# Fitting a nanobody to a bacterial acyl dehydratase

The surface this nanobody covers on a bacterial acyl dehydratase is a patchwork of loops and helical stretches, with nonpolar side chains lying among polar and charged ones.

Target sequence: MARPVLADLSVGAVVATGAVELDRARLVRYAGASGDFNPIHWDESFATGVGLPDVIAHGMLTMGSVVGVVADWAGDPGAVVAYQTRFTKPVPVPRDGTAVVEVSAAVGAIDADAGTVRVDLTVTHEGGKVLGRSQATVRLS

Starting nanobody: QLQLVESGGGLVQAGGSMRLSCAASRNIWGVLVGWHRQAPGKQRELVAKILFDVIKYADSVKGRFTISRDNTKNTVYLQMNSLKVEDTAVYYCAAEDLSVRKVYWGQGTQVTVSS

A model of the two together, with the target as the first chain:
């Protein structure tokens, strides 16, 4: 399994792309695992009643699933030593089918002394950003 | 616990503008935040509320008031334009944590619109 080499990276280069599929069953599993039972994530009548278009994914589930694209590129989940983002738009998840979150990861900065690269993620759903300032720090040496 | 601190109220002439701020003690992403007001002798009424990118206004303020949020400052704003004497009230910020259905209220800020 080839791992990326720090010396081969250039700022601005896209290093990974992927898609995350979220469905209602996954939201239920995440609610149980995280303890986040906010009804906007599982109760359709409640979510629409407060003005949302549908049940929406947990922000933290989206965040965690998206960083997986970077972890796969790195070849080692332990190589991702930091990740930060802002939540900008909710991800509605249909009763039947999936919500698809598109991920593109590009090199934002390289720290040769630390042996790390900052990867900047563009994360969209139906063409609109759902995470902002989404950045992962990956140790490659 | 969620603390809310309102600011920006005061005296303004009819037709004027004023911006209220509601600073929250923690992140308000996913928190239903709203402005309510209570005029003398009247019940507290909803003015505007925001949850994610979903916004709702009372009919009496549509087109004159704008609610917005700056998540980097954990702050919700109410821009009030074309103010009328009947907008005179104490304005309260409220935040509802939907997971426990608890509403947190600020102390209120007085807005007085003079003719």
């Amino acid at each position: 399994m080839a791992r990326p080499v720090l010396a081969d990276l250039s700022v601005g280069a896209v290093v990974a792309t992927g898609a995350v599929e979220l469905d209602r069953a996954r939201l239920v599993r995440y609610a149980g695992a995280s303890g986040d039972f906010n009804p906007i994530h599982w109760d359709e009548s409640f979510a629409t009643g407060v003005g949302l278009p549908d049940v929406i994914a947990h922000g933290m589930l989206t965040m965690g699933s998206v960083v997986g694209v970077v972890a796969d590129w790195a070849g080692d989940p332990g190589a991702v030593v930091a990740y930060q983002t802002r939540f900008t738009k909710p991800v509605p998840v249909p009763r039947d089918g999936t919500a698809v979150v598109e991920v593109s990861a590009a090199v934002g900065a390289i720290d040769a002394d630390a042996g790390t690269v900052r990867v900047d993620l563009t994360v969209t759903h139906e063409g609109g950003k759902v995470l902002g300032r989404s950045q992962a720090t990956v140790r490659l040496s | 616990q969620l603390q809310l601190v309102e600011s920006g109220g005061g005296l303004v002439q009819a037709g004027g503008s004023m911006r209220l701020s509601c600073a929250a003690s923690r992140n308000i992403w996913g928190v239903l935040v709203g402005w309510h007001r209570q005029a003398p002798g009247k019940q507290r009424e909803l003015v505007a509320k925001i949850l994610f990118d979903v916004i709702k206004y009372a009919d009496s303020v549509k087109g004159r008031f704008t609610i917005s949020r700056d998540n980097t400052k954990n702050t919700v704003y109410l821009q009030m334009n074309s103010l009328k004497v009947e907008d005179t009230a104490v304005y309260y910020c409220a935040a509802e944590d939907l997971s426990v259905r608890k509403v947190y209220w600020g102390q209120g800020t007085q807005v007085t619109v003079s003719s």

Every structure and outcome here is computed, and none comes from a measurement. Residues are numbered sequentially along each chain, with no antibody numbering scheme. Each candidate is made from the baseline, the best design so far, and compared with it.

## L51->K/F52->S

Problem: In the binder's CDR2 loop, L51 rests on target V50 and L52, while F52 meets target I40, L52, I56 and P90. Could L51->K/F52->S weaken the interaction?

Solution: Yes, it is predicted to weaken it, and no reliable pose emerges. Putting a charge and a small polar group against a nonpolar surface may be costly, though the two effects cannot be separated.

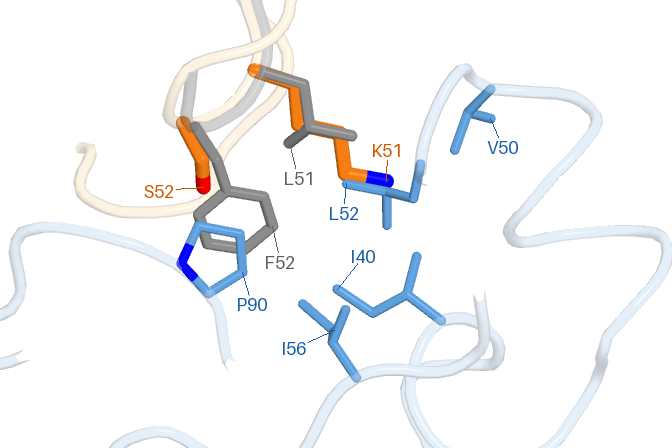
L51->K/F52->S laid onto the baseline pose, with old side chains gray, new ones orange, and target I40, V50, L52, I56 and P90 blue. Throughout, dashed lines are the polar contacts of just the one model drawn; some don't hold up in repeat predictions, and the text doesn't count them.

## L51->V/V54->N

Problem: Binder L51 touches target V50 and L52, and its CDR2 neighbor V54 lies against target G51 and L52. Would L51->V/V54->N be a step backward?

Solution: Yes, predicted binding worsens, and the binder's placement is uncertain. A shorter valine and a polar asparagine plausibly cover this hydrophobic patch less well.

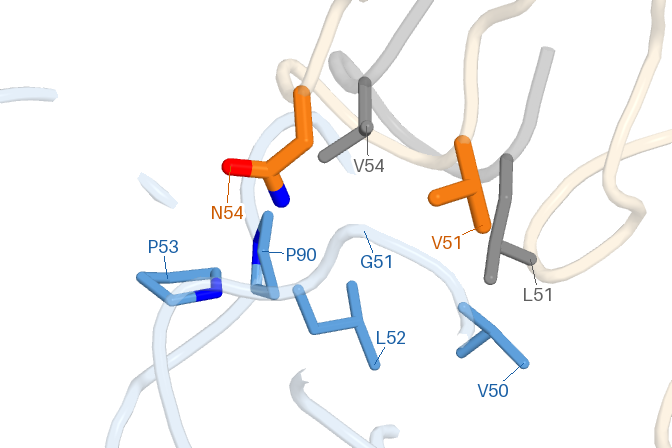
L51->V/V54->N beside target V50, G51, L52, P53 and P90.

## S99->Y/R101->L

Problem: In the binder's CDR3, S99 contacts target N38 and R101 leans on target F46. What happens to affinity with S99->Y/R101->L?

Solution: Predicted affinity falls. With no trustworthy pose, the reasons are guesses: tyrosine may crowd target N38, or leucine may lack arginine's reach.

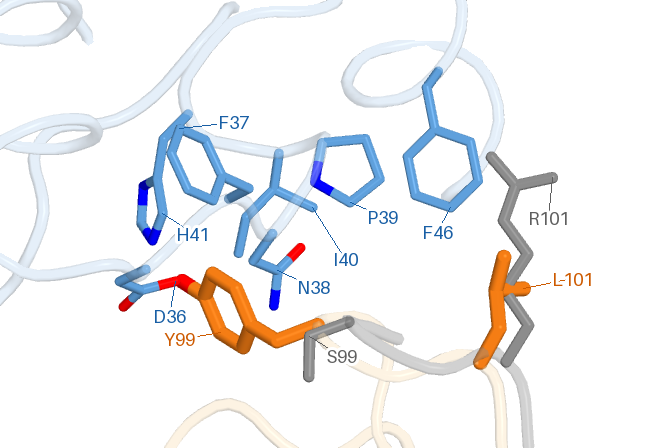
S99->Y/R101->L laid onto the baseline pose, near target residues including N38 and F46.

## D53->E/S99->T

Problem: Binder D53, in CDR2, grazes target K89 and P90, while binder S99 sits against target N38. Could D53->E/S99->T weaken the interaction?

Solution: Unlikely; it is expected to stay similar. The longer E53 reaches target K89, but T99 only brushes target N38, so a small gain may offset a small loss. The starting design remains the baseline.

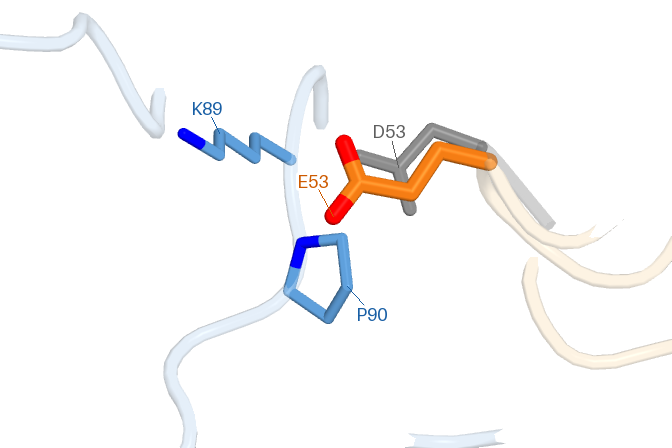
D53->E beside target K89 and P90.

## V54->I/L98->V

Problem: Binder V54 meets target G51 and L52, and L98 in CDR3 touches target F46. Would V54->I/L98->V set the binder back?

Solution: Yes, modelled binding worsens, with no dependable pose. Both substitutions preserve hydrophobic character, which suggests that size and shape matter at one or both positions.

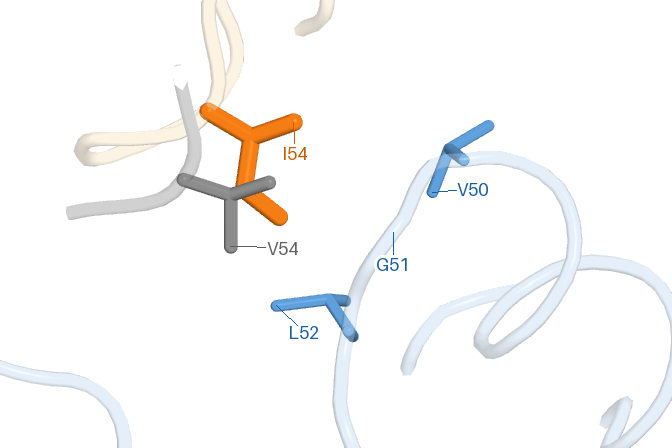
V54->I beside target V50, G51 and L52.

## L98->F

Problem: Binder L98 has target F46 as its partner. What happens to affinity when L98->F puts an aromatic ring there?

Solution: Predicted affinity rises sharply, and this candidate becomes the baseline. F98 keeps target F46 and also reaches P39, I40 and V50, all helical residues. The broad ring probably fills a nonpolar surface that leucine covers only partly. Elsewhere, binder W29 gains target P90, and binder V54 loses target L52.

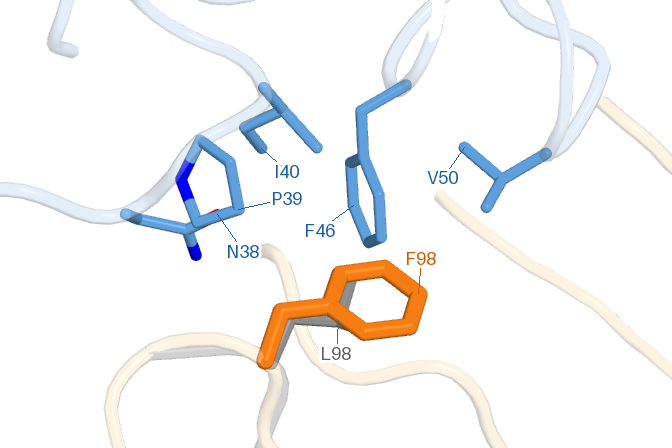
L98->F among target N38, P39, I40, F46 and V50.

## G30->E/D53->E

Problem: Binder G30, in CDR1, scarcely reaches target N38, and binder D53 skims target K89 and P90. Could G30->E/D53->E weaken the interaction?

Solution: Unlikely; it is predicted to strengthen it, and both substitutions carry forward. E30 lies against target I40 and hydrogen bonds to target H41 and the G59 backbone, apparently outweighing repulsion from nearby target D36. E53 contacts target K89, and binder V54 regains target L52. The new hydrogen bonds are a plausible source of the gain, but E30 is not tested alone.

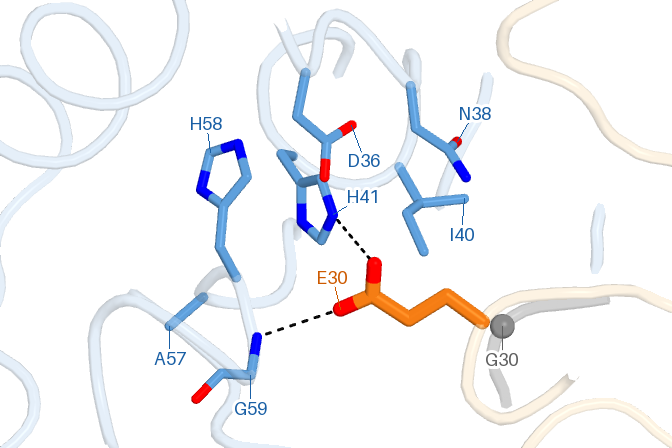
G30->E among target D36, N38, I40, H41 and G59.

## E30->L/E53->K

Problem: Binder E30 touches target I40 and hydrogen bonds to H41 and G59, close to the negative D36. Binder E53 meets target K89. Would E30->L/E53->K be a step backward?

Solution: Yes, predicted binding worsens greatly. L30 keeps only target I40, and K53 trades target K89 for a backbone-to-backbone hydrogen bond with target V50. The pose shifts, rearranging the contacts of binder L51, F52 and V54. Losing E30's hydrogen bonds and bringing a positive charge toward target K89 may both contribute.

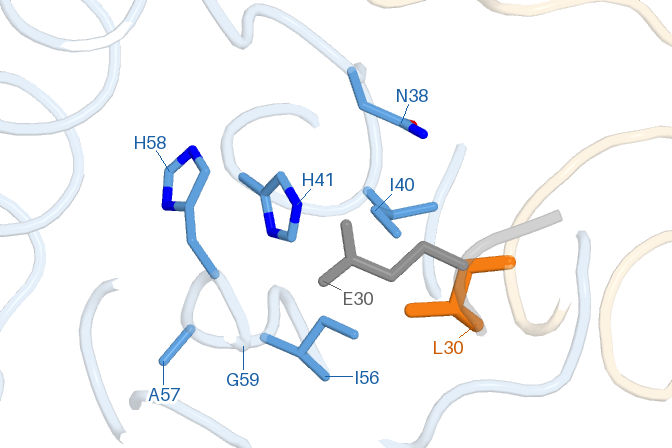
E30->L among target N38, I40, H41, I56 and G59.

## L51->I/E53->H

Problem: Binder L51 rests on target V50 and L52, and binder E53 on target K89. How does affinity respond to L51->I/E53->H?

Solution: Computed affinity falls. H53 keeps target K89 and adds a hydrogen bond to the target's T88 backbone, but I51 retains only a glancing contact with target V50. Isoleucine branches closer to the backbone than leucine and may fit poorly here; losing the charge of E53 could also matter.

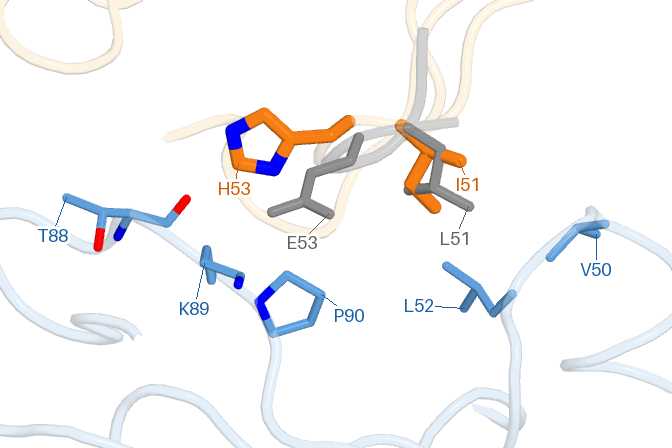
L51->I/E53->H beside target V50, L52, T88, K89 and P90.

## E30->Q/S99->L

Problem: Binder E30 engages target I40, H41 and G59 near D36, while binder S99 touches target N38. Could E30->Q/S99->L weaken the interaction?

Solution: Yes, a weaker interaction is expected. Q30 avoids the like-charge pairing and keeps target I40 and the H41 hydrogen bond, but loses the bond to G59. L99 contacts target F37 and N38, binder F52 picks up target I56, and binder W29 loses target P90. The missing backbone bond may outweigh the added packing, or leucine may be too bulky.

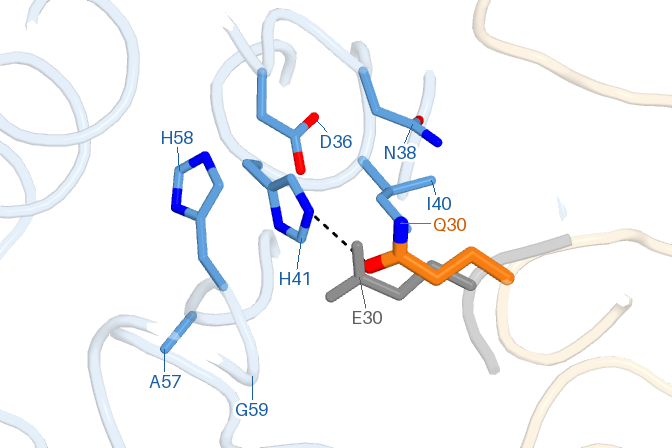
E30->Q among target D36, I40, H41 and G59.

## E30->L/S99->Y

Problem: Binder E30 hydrogen bonds to target H41 and G59, and binder S99 meets target N38. Would E30->L/S99->Y lose ground?

Solution: Yes, modelled binding is much worse, and no convincing pose is found. Leucine's side chain cannot form those hydrogen bonds, and tyrosine may add crowding. Each also appears in an earlier candidate that loses to its baseline.

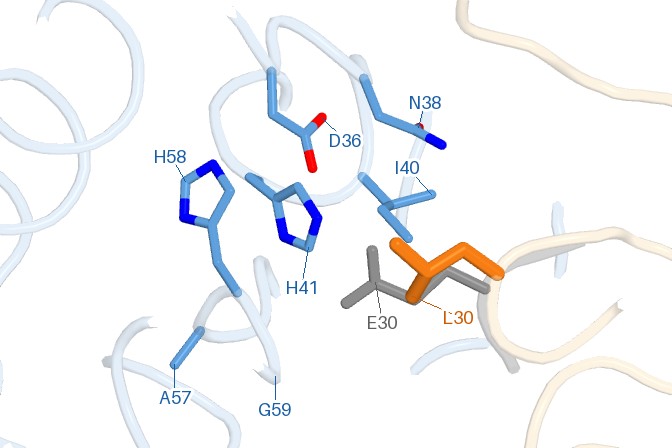
E30->L among target D36, N38, I40, H41 and G59.

## F52->Y

Problem: In this baseline, binder F52 contacts target I40, L52 and P90. What happens to affinity when F52->Y adds a hydroxyl?

Solution: Predicted affinity falls. Y52 keeps target P90 but exchanges target I40 and L52 for I56 and K89, while binder W29 loses target K89 and P90. The enlarged side chain seems to settle differently, at W29's expense.

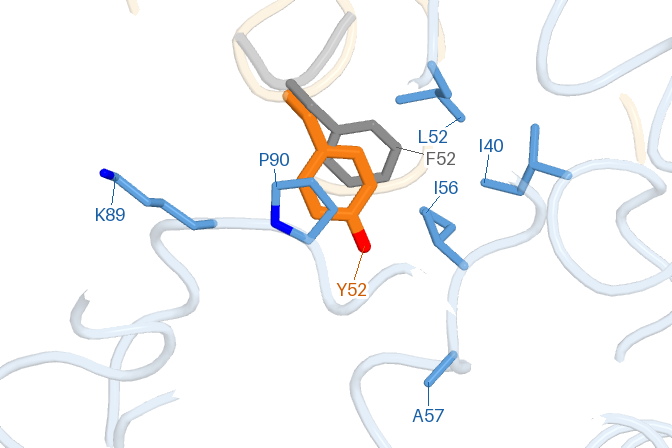
F52->Y among target I40, L52, I56, K89 and P90.

## F52->T/S99->A

Problem: Binder F52 spans target I40, L52 and P90, and binder S99 lies on target N38. Could shrinking both, with F52->T/S99->A, weaken the interaction?

Solution: Unlikely; the prediction is a stronger one, and both substitutions join the baseline. T52 keeps only target P90, and A99 stays on target N38. Binder E53 gains target P90, and binder framework residue N71 hydrogen bonds to the target's F87 backbone, although binder W29 loses target P90 and binder T72 loses target R86. Smaller side chains may let the binder seat more favorably, but neither substitution can take sole credit.

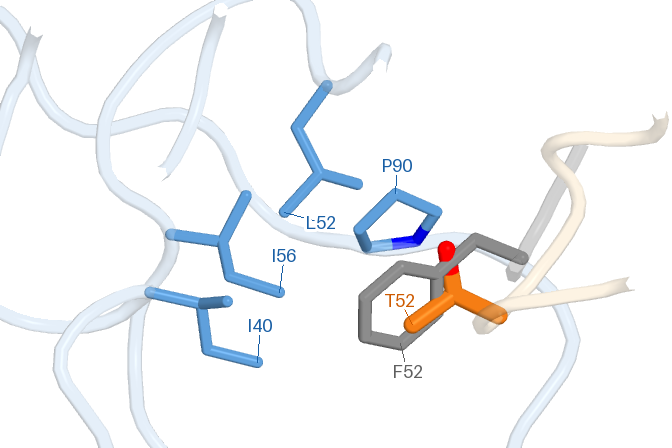
F52->T among target I40, L52, I56 and P90.

## F98->V

Problem: Binder F98 now covers target N38, P39, I40, F46 and V50. Would F98->V be a step backward?

Solution: Yes, computed binding worsens. V98 reaches only target P39 and F46, and binder A99 loses target N38. This single substitution supports the idea that the patch needs a large side chain.

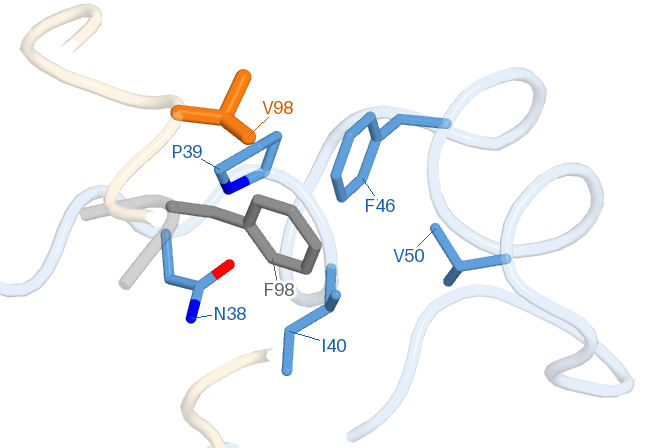
F98->V among target N38, P39, I40, F46 and V50.

## E53->D/F98->W

Problem: Binder E53 touches target K89 and P90, while binder F98 lies across target N38, P39, I40, F46 and V50. What happens to affinity with E53->D/F98->W?

Solution: Predicted affinity rises, making this the baseline. W98 meets the same target residues, D53 keeps only target P90, and binder T72 returns to target R86. Tryptophan's larger ring system may cover the patch more fully, but the contacts alone do not explain the gain or show which substitution supplies it.

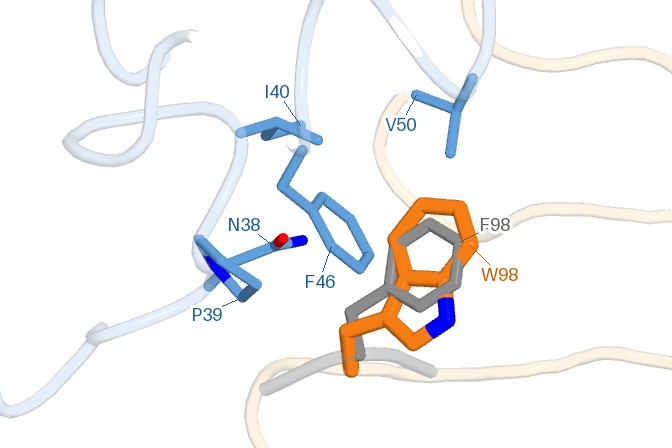
F98->W among target N38, P39, I40, F46 and V50.

## L51->E/V54->Y

Problem: Binder L51 sits against target V50 and L52, and binder V54 against target G51. Could L51->E/V54->Y weaken the interaction?

Solution: Yes, it is predicted to weaken it severely, leaving no reliable pose. Burying a carboxylate against nonpolar side chains is probably costly, and tyrosine may be too large for valine's place.

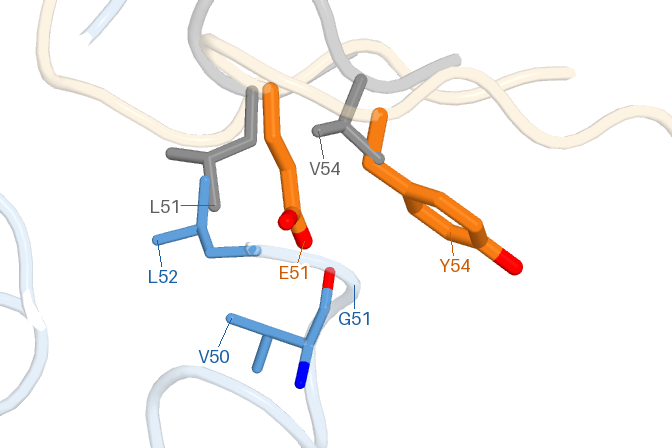
L51->E/V54->Y laid onto the baseline pose beside target V50, G51 and L52.

## The resulting design and what the target asks of it

The best design overall is the E53->D/F98->W candidate, predicted to bind far better than the start. Its net substitutions are G30->E/F52->T/L98->W/S99->A, since position 53 returns to aspartate.

Final nanobody: QLQLVESGGGLVQAGGSMRLSCAASRNIWEVLVGWHRQAPGKQRELVAKILTDVIKYADSVKGRFTISRDNTKNTVYLQMNSLKVEDTAVYYCAAEDWAVRKVYWGQGTQVTVSS

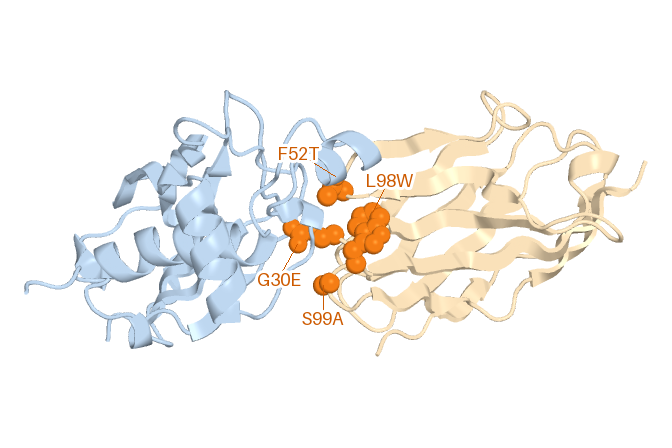
The whole final complex, with the target pale blue, the binder pale orange, and side chains that differ from the start as orange spheres.

The predictions most clearly favor a large aromatic at binder position 98, spread over target P39, I40, F46 and V50. They also favor glutamate at binder position 30, hydrogen bonding to target H41 and the G59 backbone despite nearby D36. Binder W29, N71 and T72 hold the target loop from R86 to K89, though no candidate varies them.

In the binder's CDR2, the favored pattern is leucine at 51 and valine at 54 against target V50, G51 and L52, with threonine at 52 and an acidic residue at 53 beside target P90. Binder position 99 does best with a small side chain against target N38.

The predictions argue against valine at binder position 98 and tyrosine at 52, each tested alone. On the less direct evidence of paired substitutions, they also favor avoiding charge or altered branching at 51, polar or larger side chains at 54, bulk at 99, and anything at 30 that gives up glutamate's hydrogen bonds.